Client: The target is the cobalamin biosynthesis protein CbiX from an unclassified Acidiferrobacter.

Target sequence: MSPDARRARRVPRGIVTGGEGHLLVAHGSSDTRWRAPFEELARRLACRHPACPVVLSYLERAAPDVPRALSDLYHRGCRQIRVSPLFLSHGRHLQHDLPDLLADARRRHPDLIIVCAPALGERQDFLAALLAVLA

Starting minibinder: QFVFDFEDLGLDEDEREDYIAMNLLLAADTYRRLRRLPASPRTARHIRRQKRLLRKMLELFLNGGDDEKFVKYFREFQEEAEKVEEAAAQ

Co-folded model of the target and the binder:
Amino acid sequence: MSPDARRARRVPRGIVTGGEGHLLVAHGSSDTRWRAPFEELARRLACRHPACPVVLSYLERAAPDVPRALSDLYHRGCRQIRVSPLFLSHGRHLQHDLPDLLADARRRHPDLIIVCAPALGERQDFLAALLAVLA
Amino acid sequence: QFVFDFEDLGLDEDEREDYIAMNLLLAADTYRRLRRLPASPRTARHIRRQKRLLRKMLELFLNGGDDEKFVKYFREFQEEAEKVEEAAAQ
Repeated sequence: MSPDARRARRVPRGIVTGGEGHLLVAHGSSDTRWRAPFEELARRLACRHPACPVVLSYLERAAPDVPRALSDLYHRGCRQIRVSPLFLSHGRHLQHDLPDLLADARRRHPDLIIVCAPALGERQDFLAALLAVLA
Repeated sequence: QFVFDFEDLGLDEDEREDYIAMNLLLAADTYRRLRRLPASPRTARHIRRQKRLLRKMLELFLNGGDDEKFVKYFREFQEEAEKVEEAAAQ
């Protein structure tokens, strides 16, 4: 048995293609000052996990958009993508876009595994995370 | 490296919440990292101030508080964080 079987992957045949990538999704703004904290979070995540590509993307008004970022991660070899929506408020007109975009990506790339975390939507879930840090 | 043209940005309420939440998460992450560094009497004081400031920022966020106060606390938090980082680099 390969010494890396338990670590290398989820497919037992010993052939491993694709790694894990992380997609961050924010609403977006053309103003770079609004985007600054999201860019800093992305930098911290990338520093902590240097083997895992991290891409920050936007639903509107900034590049890259979500389809471009997903395509980018896919063409860089990622076959598992973790999606983290970085919005507490779901902004009613934008709340449907992300699920539809992920469904489109799954249809375009059937070998892609996408796992989407819940948005930071409810204050109670956000509060619990912050209190854990403060403890 | 950060940011407070907050009042000049003209944010709608959803943009405001996301922006504040991200800055609060960054502050919490900074505090978490710095509190694990070896303590001295000087850095311990700054770490306590960071914790207090972070709690004030969280309270303002949860209660829909004064943006000017949030910005003020965030700037003070960053100043305290810089003092801890400077001490740790010596």

Consultant: Every structure and change in binding here is predicted, not measured.

Client: Gain, loss or no change from p.Leu9Met + p.Ala21Met in the binder? Loop residue Leu9 touches target Arg33; Ala21, in helix 1, touches target Leu88 and Phe126.

Consultant: A predicted gain, making this the reference. Met9 adds target Trp34, while Met21 also reaches target Leu86, Phe87 and Leu120. Filling that hydrophobic pocket probably helps, though either substitution could contribute.

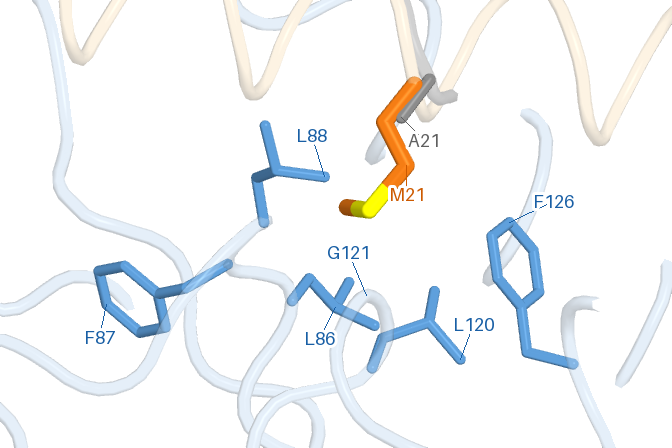
p.Ala21Met near target Leu86, Phe87, Leu88 and Phe126, with the old side chain gray, the new orange and target residues blue. In every panel, a dashed line is a polar contact in that particular model; some don't hold up in repeat predictions, and the text doesn't count them.

Client: Would p.Met9His + p.Leu25Phe + p.Arg35Glu change binding relative to the reference? Met9 touches target Arg33 and Trp34, Leu25 meets target Leu41 and Phe126, and Arg35 hydrogen-bonds to target Val133's backbone.

Consultant: Yes, predicted binding weakens. His9 trades Trp34 for hydrogen bonds to target Asp31 and Arg33, Phe25 keeps the same partners, and Glu35 disengages. The lost packing and backbone bond may outweigh the additions.

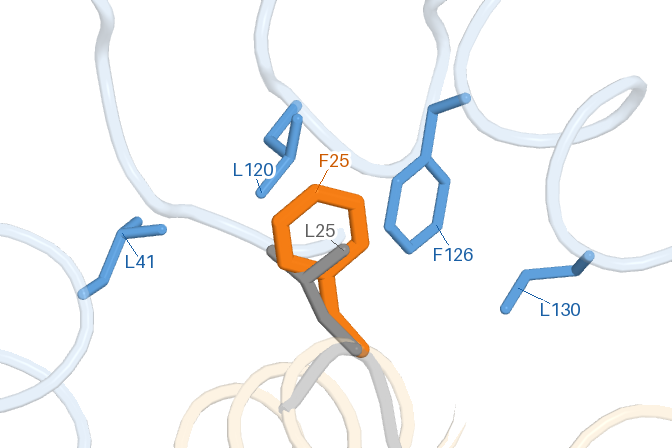
p.Leu25Phe beside target Leu41 and Phe126.

Client: With p.Arg16Lys + p.Lys51Arg, is the complex more or less stable? Arg16 has no lasting target contact; Lys51, in helix 2, rests against target Leu134.

Consultant: About equally stable in the model, so the reference stays. Lys16 remains unengaged. Arg51 adds a hydrogen bond to Leu134's backbone, apparently worth little here.

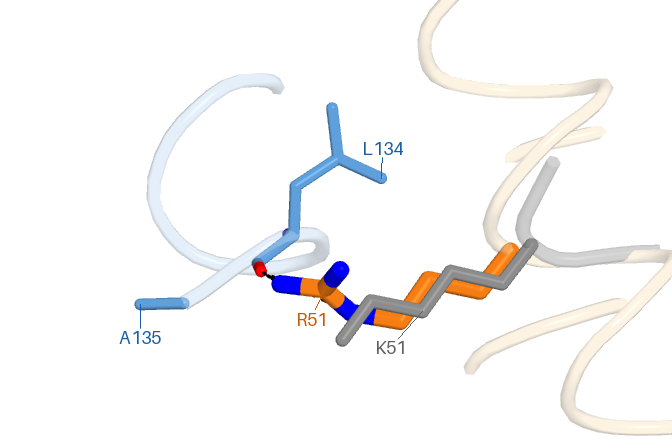
p.Lys51Arg beside target Leu134 and Ala135.

Client: Gain, loss or no change from p.Met9Trp + p.Glu17Asp + p.Met22Phe? Met9 touches target Arg33 and Trp34, Glu17 target Leu88, and Met22 target Pro37, Phe38, Leu41 and Leu86.

Consultant: A large predicted loss, with no reliable binding arrangement. A rigid ring may crowd position 22's pocket, but the other substitutions cannot be excluded.

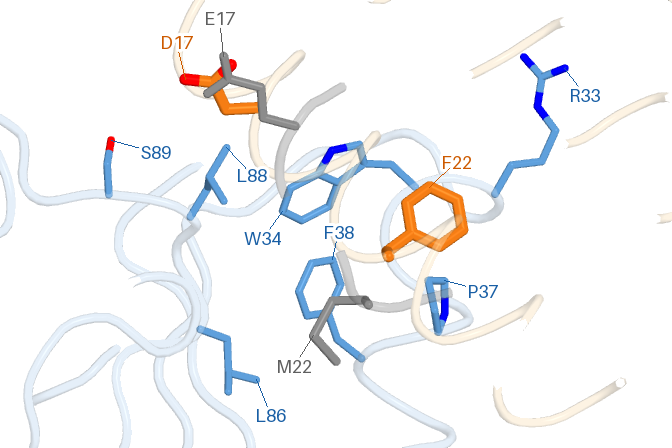
p.Met22Phe and p.Glu17Asp near target Pro37, Phe38, Leu86 and Leu88.

Client: Would p.Arg32Met + p.Leu58Asn + p.Phe61Glu alter binding? Arg32 leans on target Val133, Leu58 on target Leu130 and Leu134, and Phe61 on target Leu88.

Consultant: Essentially no, by prediction, so they are not kept. Met32 only grazes Val133, Asn58 hydrogen-bonds to target Leu127's backbone, and Glu61 forms a salt bridge with target Arg123. These polar links may offset lost packing, including some of Met21's.

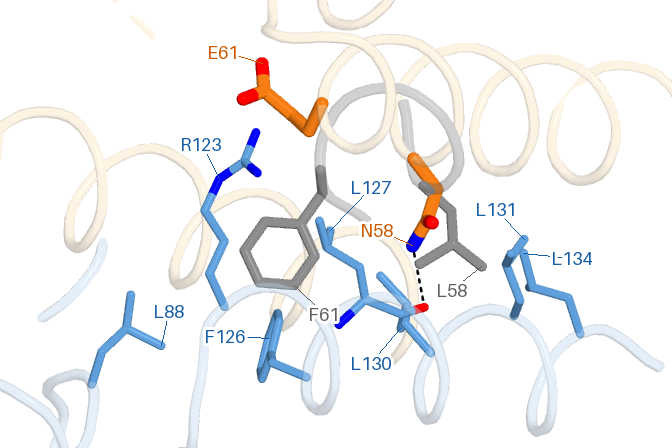
p.Leu58Asn and p.Phe61Glu near target Arg123, Leu127 and Leu131.

Client: Does p.Glu17Met + p.Phe61Leu make the complex more or less stable? Both original residues lie against target Leu88.

Consultant: Less stable, as computed. Met17 keeps that contact, but Leu61 falls out of touch. Unlike glutamate, leucine offers no salt bridge in exchange for the ring, which may explain the difference.

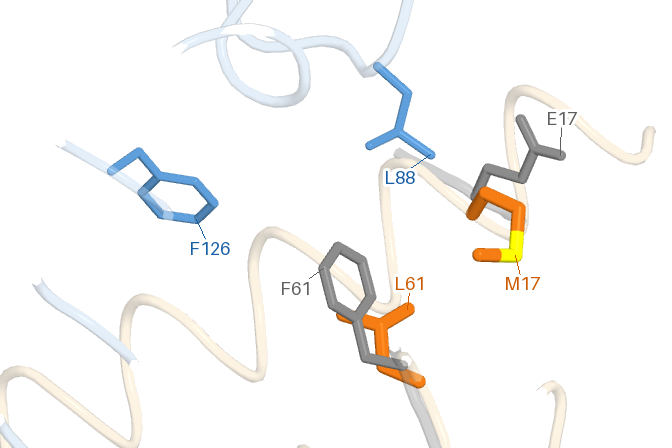
p.Glu17Met and p.Phe61Leu near target Leu88 and Phe126.

Client: Gain, loss or no change from p.Tyr19Gln + p.Asp29Gln + p.Lys51Leu? Tyr19 lies against target Trp34 and Pro37, Asp29 pairs with target Arg44 and Arg48, and Lys51 touches target Leu134.

Consultant: A large predicted loss, and the binder's placement becomes uncertain. Removing aromatic packing and salt bridges together probably costs too much.

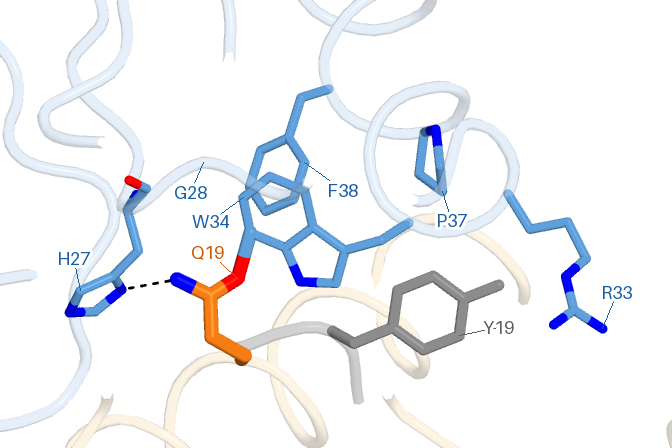
p.Tyr19Gln beside target Trp34 and Pro37.

Client: Would p.Asp18Lys + p.Tyr19Gln + p.Asp29Trp change binding? Asp18 touches target Phe87 and hydrogen-bonds to target Leu88's backbone; Tyr19 and Asp29 sit as just described.

Consultant: Yes, predicted binding is far weaker, with no dependable placement. Tyr19 and Asp29 again go together, so their roles remain entangled. Lysine is also unable to accept hydrogen bonds as Asp18 can.

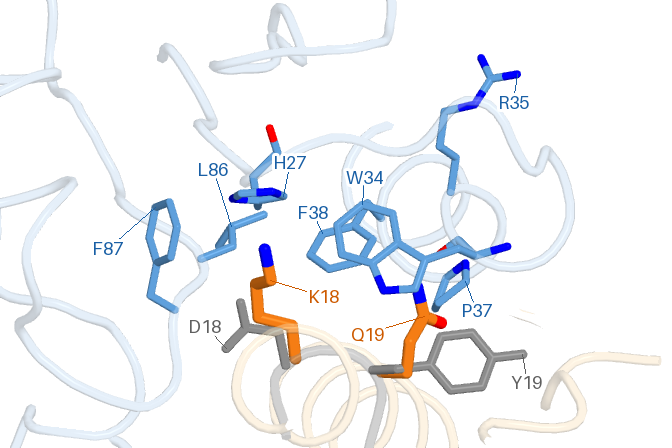
p.Asp18Lys and p.Tyr19Gln, overlaid on the reference's pose, near target Trp34, Pro37 and Phe87.

Client: More or less stable with p.Glu15Gly + p.Lys51Tyr? Glu15 packs and hydrogen-bonds with target Trp34 and pairs with target Arg61; Lys51 touches target Leu134.

Consultant: Less stable in the model. Gly15 keeps only the backbone hydrogen bond, and Tyr51 merely brushes Leu134. Losing the salt bridge plausibly matters, and glycine may loosen the helix.

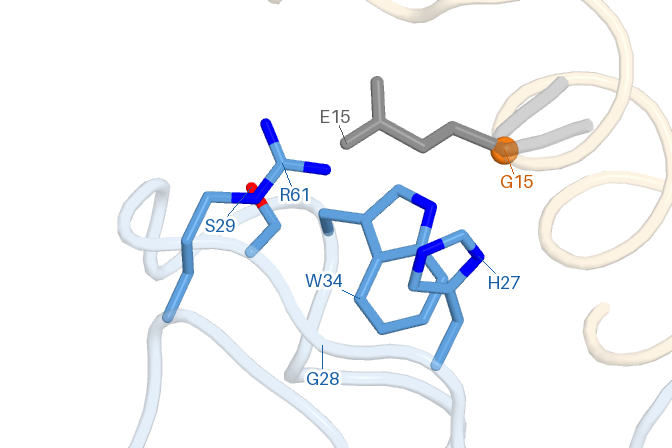
p.Glu15Gly near target Trp34 and Arg61.

Client: Gain, loss or no change from p.Phe2Tyr + p.Leu26Ser? Loop residue Phe2 covers target Ala36, Pro37 and Glu40. Leu26 nestles among target Pro37, Glu40, Leu41 and Arg44.

Consultant: A large predicted loss. Neither replacement holds a contact, and the binder's Asp29 and Thr30 lose links to target Arg48 and Arg44, respectively. Serine is probably too small and polar to support this patch.

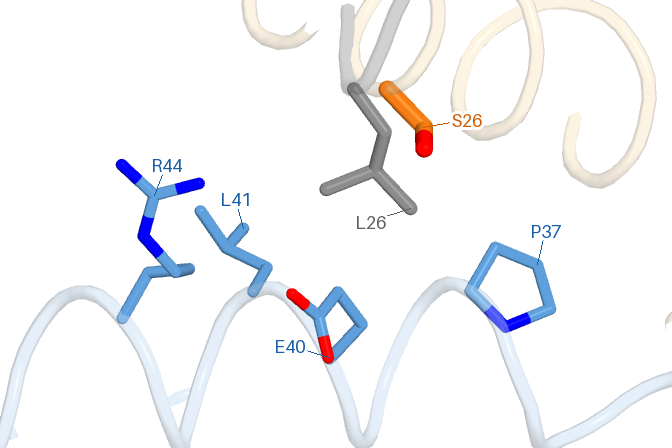
p.Leu26Ser near target Pro37, Glu40, Leu41 and Arg44.

Client: Would p.Leu26Tyr + p.Thr30Trp affect binding? Leu26 fills that same patch, and Thr30 hydrogen-bonds to target Arg44.

Consultant: Yes, it is predicted to be far weaker. Tyr26 keeps the packing and hydrogen-bonds to the target backbone, but Trp30 makes no stable contact, and the binder's Met21 and Met22 lose target Leu86. The added bulk may displace helix 1.

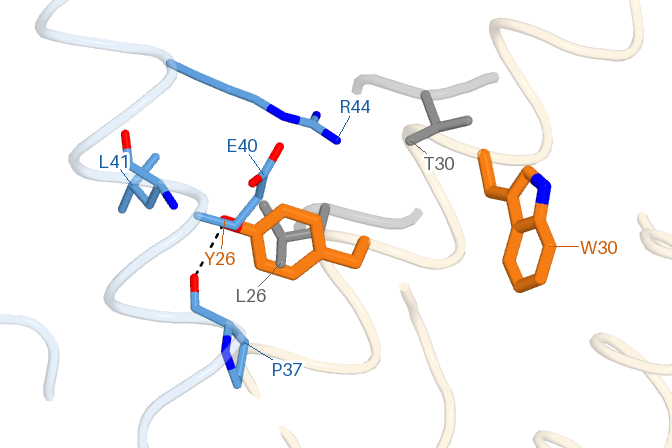
p.Leu26Tyr and p.Thr30Trp near target Pro37, Leu41 and Arg44.

Client: More or less stable with p.Tyr19Lys + p.Met22Arg? Tyr19 covers target Trp34 and Pro37, and Met22 occupies the pocket by target Phe38 and Leu86.

Consultant: Far less stable, as modelled, with no trustworthy arrangement. Both substitutions put positive charge against hydrophobic surface, where shedding water is probably costly.

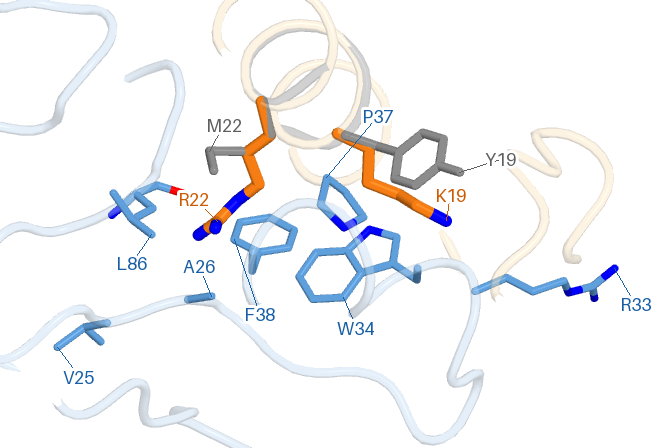
p.Met22Arg and p.Tyr19Lys, overlaid on the reference's pose, near target Trp34, Pro37, Phe38 and Leu86.

Client: Gain, loss or no change from p.Asp14Gln + p.Thr30Asp + p.Arg35Lys? Asp14 skims target Arg92, Thr30 hydrogen-bonds to target Arg44, and Arg35 to target Val133's backbone.

Consultant: Essentially no predicted change, so the reference stands. Gln14 is unengaged, Asp30 forms a salt bridge with Arg44, and Lys35 preserves the backbone bond. The polar roles seem adequately filled either way.

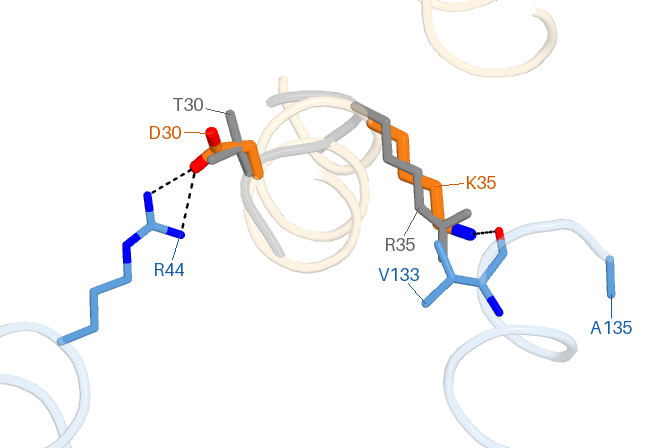
p.Arg35Lys and p.Thr30Asp near target Val133 and Arg44.

Client: Would p.Val3Phe + p.Met22Ile + p.Lys51Arg change binding? Val3 has no regular target partner, Met22 touches target Pro37, Phe38, Leu41 and Leu86, and Lys51 target Leu134.

Consultant: Yes, predicted binding strengthens, and this becomes the reference. Phe3 stays unengaged, Ile22 keeps all but Leu41, Arg51 hydrogen-bonds to Leu134's backbone, and the binder's Phe4 gains target Arg33. Compact isoleucine may fit better, but the contacts do not settle the cause; Arg51 earlier brought no gain alongside Lys16.

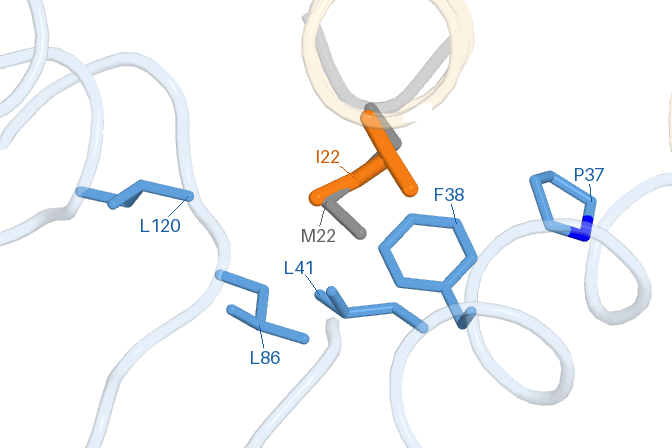
p.Met22Ile among target Pro37, Phe38, Leu41 and Leu86.

Client: More or less stable with p.Phe4Met + p.Asp29Glu + p.Arg51Glu? Phe4 touches target Arg33, Asp29 bridges target Arg44 and Arg48, and Arg51 packs and hydrogen-bonds with target Leu134.

Consultant: Less stable, by prediction. Met4 disengages, Glu29 pairs only with Arg44, and Glu51 just grazes target Val133. Any of these could matter; Glu29 suggests that length counts as well as charge.

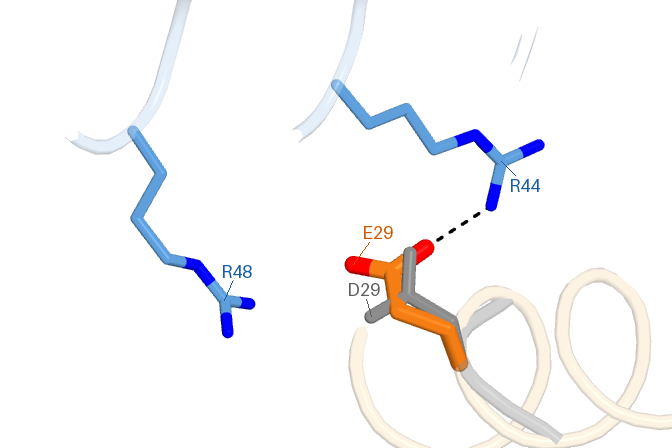
p.Asp29Glu beside target Arg44 and Arg48.

Client: Gain, loss or no change from p.Leu26Gln + p.Arg35Phe + p.Arg55Trp? Leu26 spans target Pro37, Glu40, Leu41 and Arg44, Arg35 holds target Val133, and Arg55 touches target Leu134.

Consultant: A large predicted loss. Gln26 hydrogen-bonds to Pro37's backbone but packs only against Glu40, and Phe35 loses contact. Trp55 adds target Leu131, apparently too little to compensate.

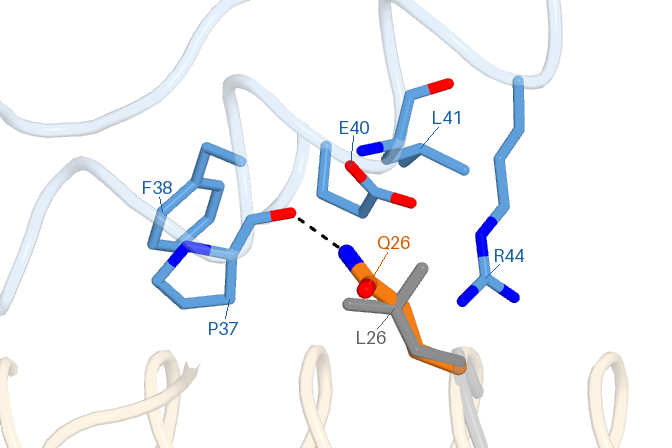
p.Leu26Gln near target Pro37, Glu40, Leu41 and Arg44.

Client: Would p.Asn23Arg + p.Leu24His + p.Leu54Met alter binding? Asn23 touches target Pro37, Leu24 brushes target Leu130, and Leu54 meets target Leu134.

Consultant: Yes, predicted binding is far weaker. Arg23 keeps Pro37, His24 disengages, and Met54 shifts to target Val133. The binder's Phe2 also loses its packing, perhaps displaced by Arg23, though these contacts only partly explain so large a drop.

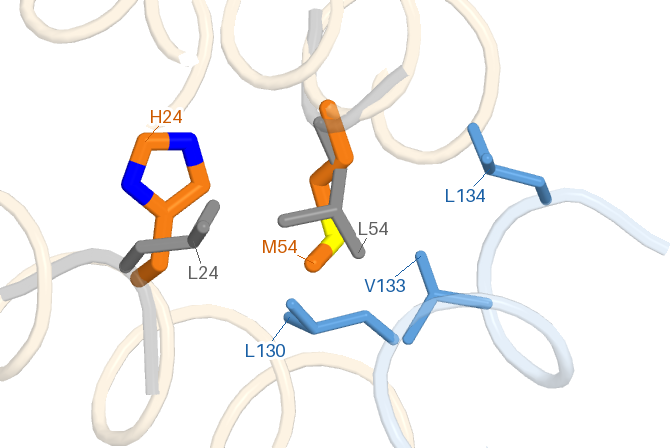
p.Leu54Met and p.Leu24His near target Leu130, Val133 and Leu134.

Client: More or less stable with p.Glu15Ser + p.Leu25Arg? Glu15 engages target Trp34 and Arg61; Leu25 sits against target Leu41 and Phe126.

Consultant: Far less stable in the model. Ser15 retains only the backbone bond to Trp34. Arg25 keeps its neighbours but brings positive charge near target Arg48, so repulsion probably compounds the lost salt bridge.

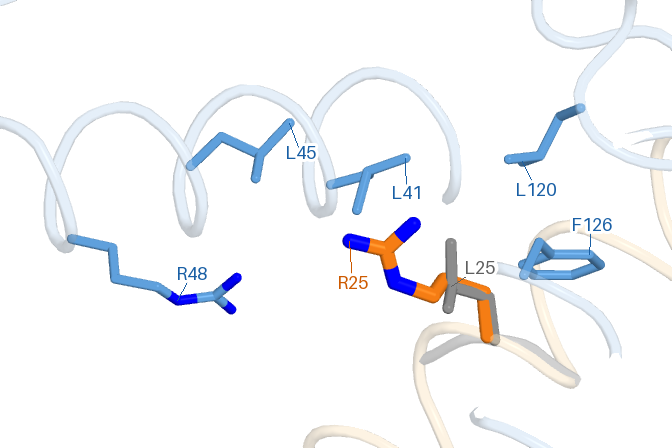
p.Leu25Arg near target Leu41, Arg48 and Phe126.

Client: Gain, loss or no change from p.Glu15Asp + p.Ile22Arg + p.Leu25Met? Glu15 and Leu25 sit as before, and Ile22 touches target Pro37, Phe38 and Leu86.

Consultant: A large predicted loss, without a credible placement. Burying arginine at 22 is the likeliest cause, echoing the earlier round, although it never appears alone.

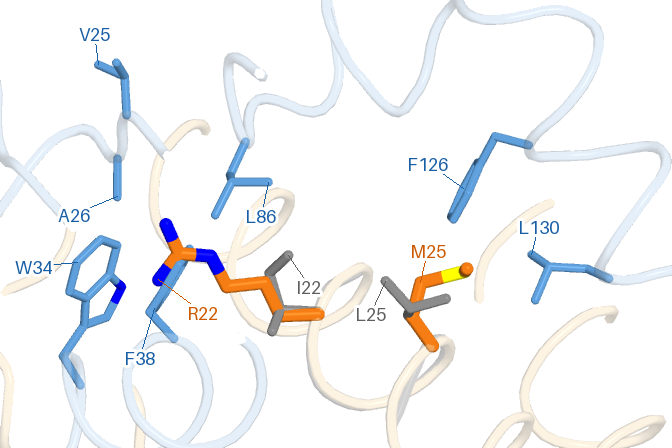
p.Ile22Arg and p.Leu25Met, overlaid on the reference's pose, near target Phe38, Leu86 and Phe126.

Client: Which design comes out best overall?

Consultant: The one carrying p.Val3Phe + p.Leu9Met + p.Ala21Met + p.Met22Ile + p.Lys51Arg. It is predicted to bind far better than the start, with a confidently modelled interface.

Its sequence: QFFFDFEDMGLDEDEREDYIMINLLLAADTYRRLRRLPASPRTARHIRRQRRLLRKMLELFLNGGDDEKFVKYFREFQEEAEKVEEAAAQ

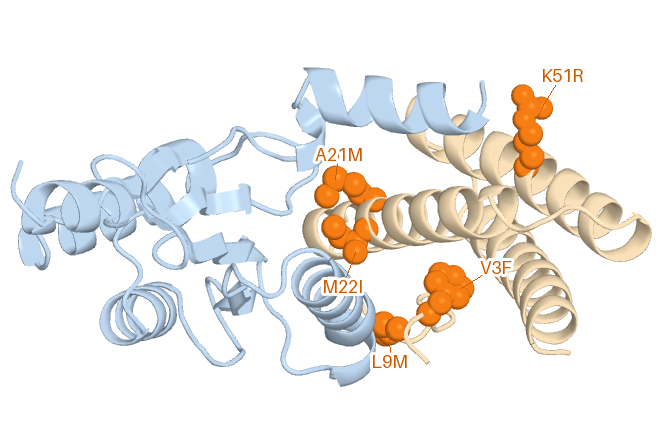
The whole final complex, with the target pale blue, the binder pale orange and side chains that differ from the start as orange spheres.

Client: What does this target want from a binder?

Consultant: The predictions favor a hydrophobic face on helix 1, sized to fit: Tyr19 against target Trp34 and Pro37, Met21 reaching target Leu86 to Leu88 and Phe126, Ile22 by target Phe38, and Leu25 and Leu26 around target Leu41.

Around it, they favor acids: Glu15 for target Arg61, Asp18 for target Leu88's backbone, and Asp29 for target Arg44 and Arg48. Threonine or aspartate suits 30, and arginine or lysine suits 35 and 51, near target Val133 and Leu134. The loop's Phe2, Phe4 and Met9 add packing, while 58 and 61 can turn polar when new bonds compensate.

They disfavor positive charge at 19, 22 or 25, rings at 22 or 30, polar or oversized replacements at 26, and shortening Glu15. Because substitutions always come in groups, each single-position preference remains an inference.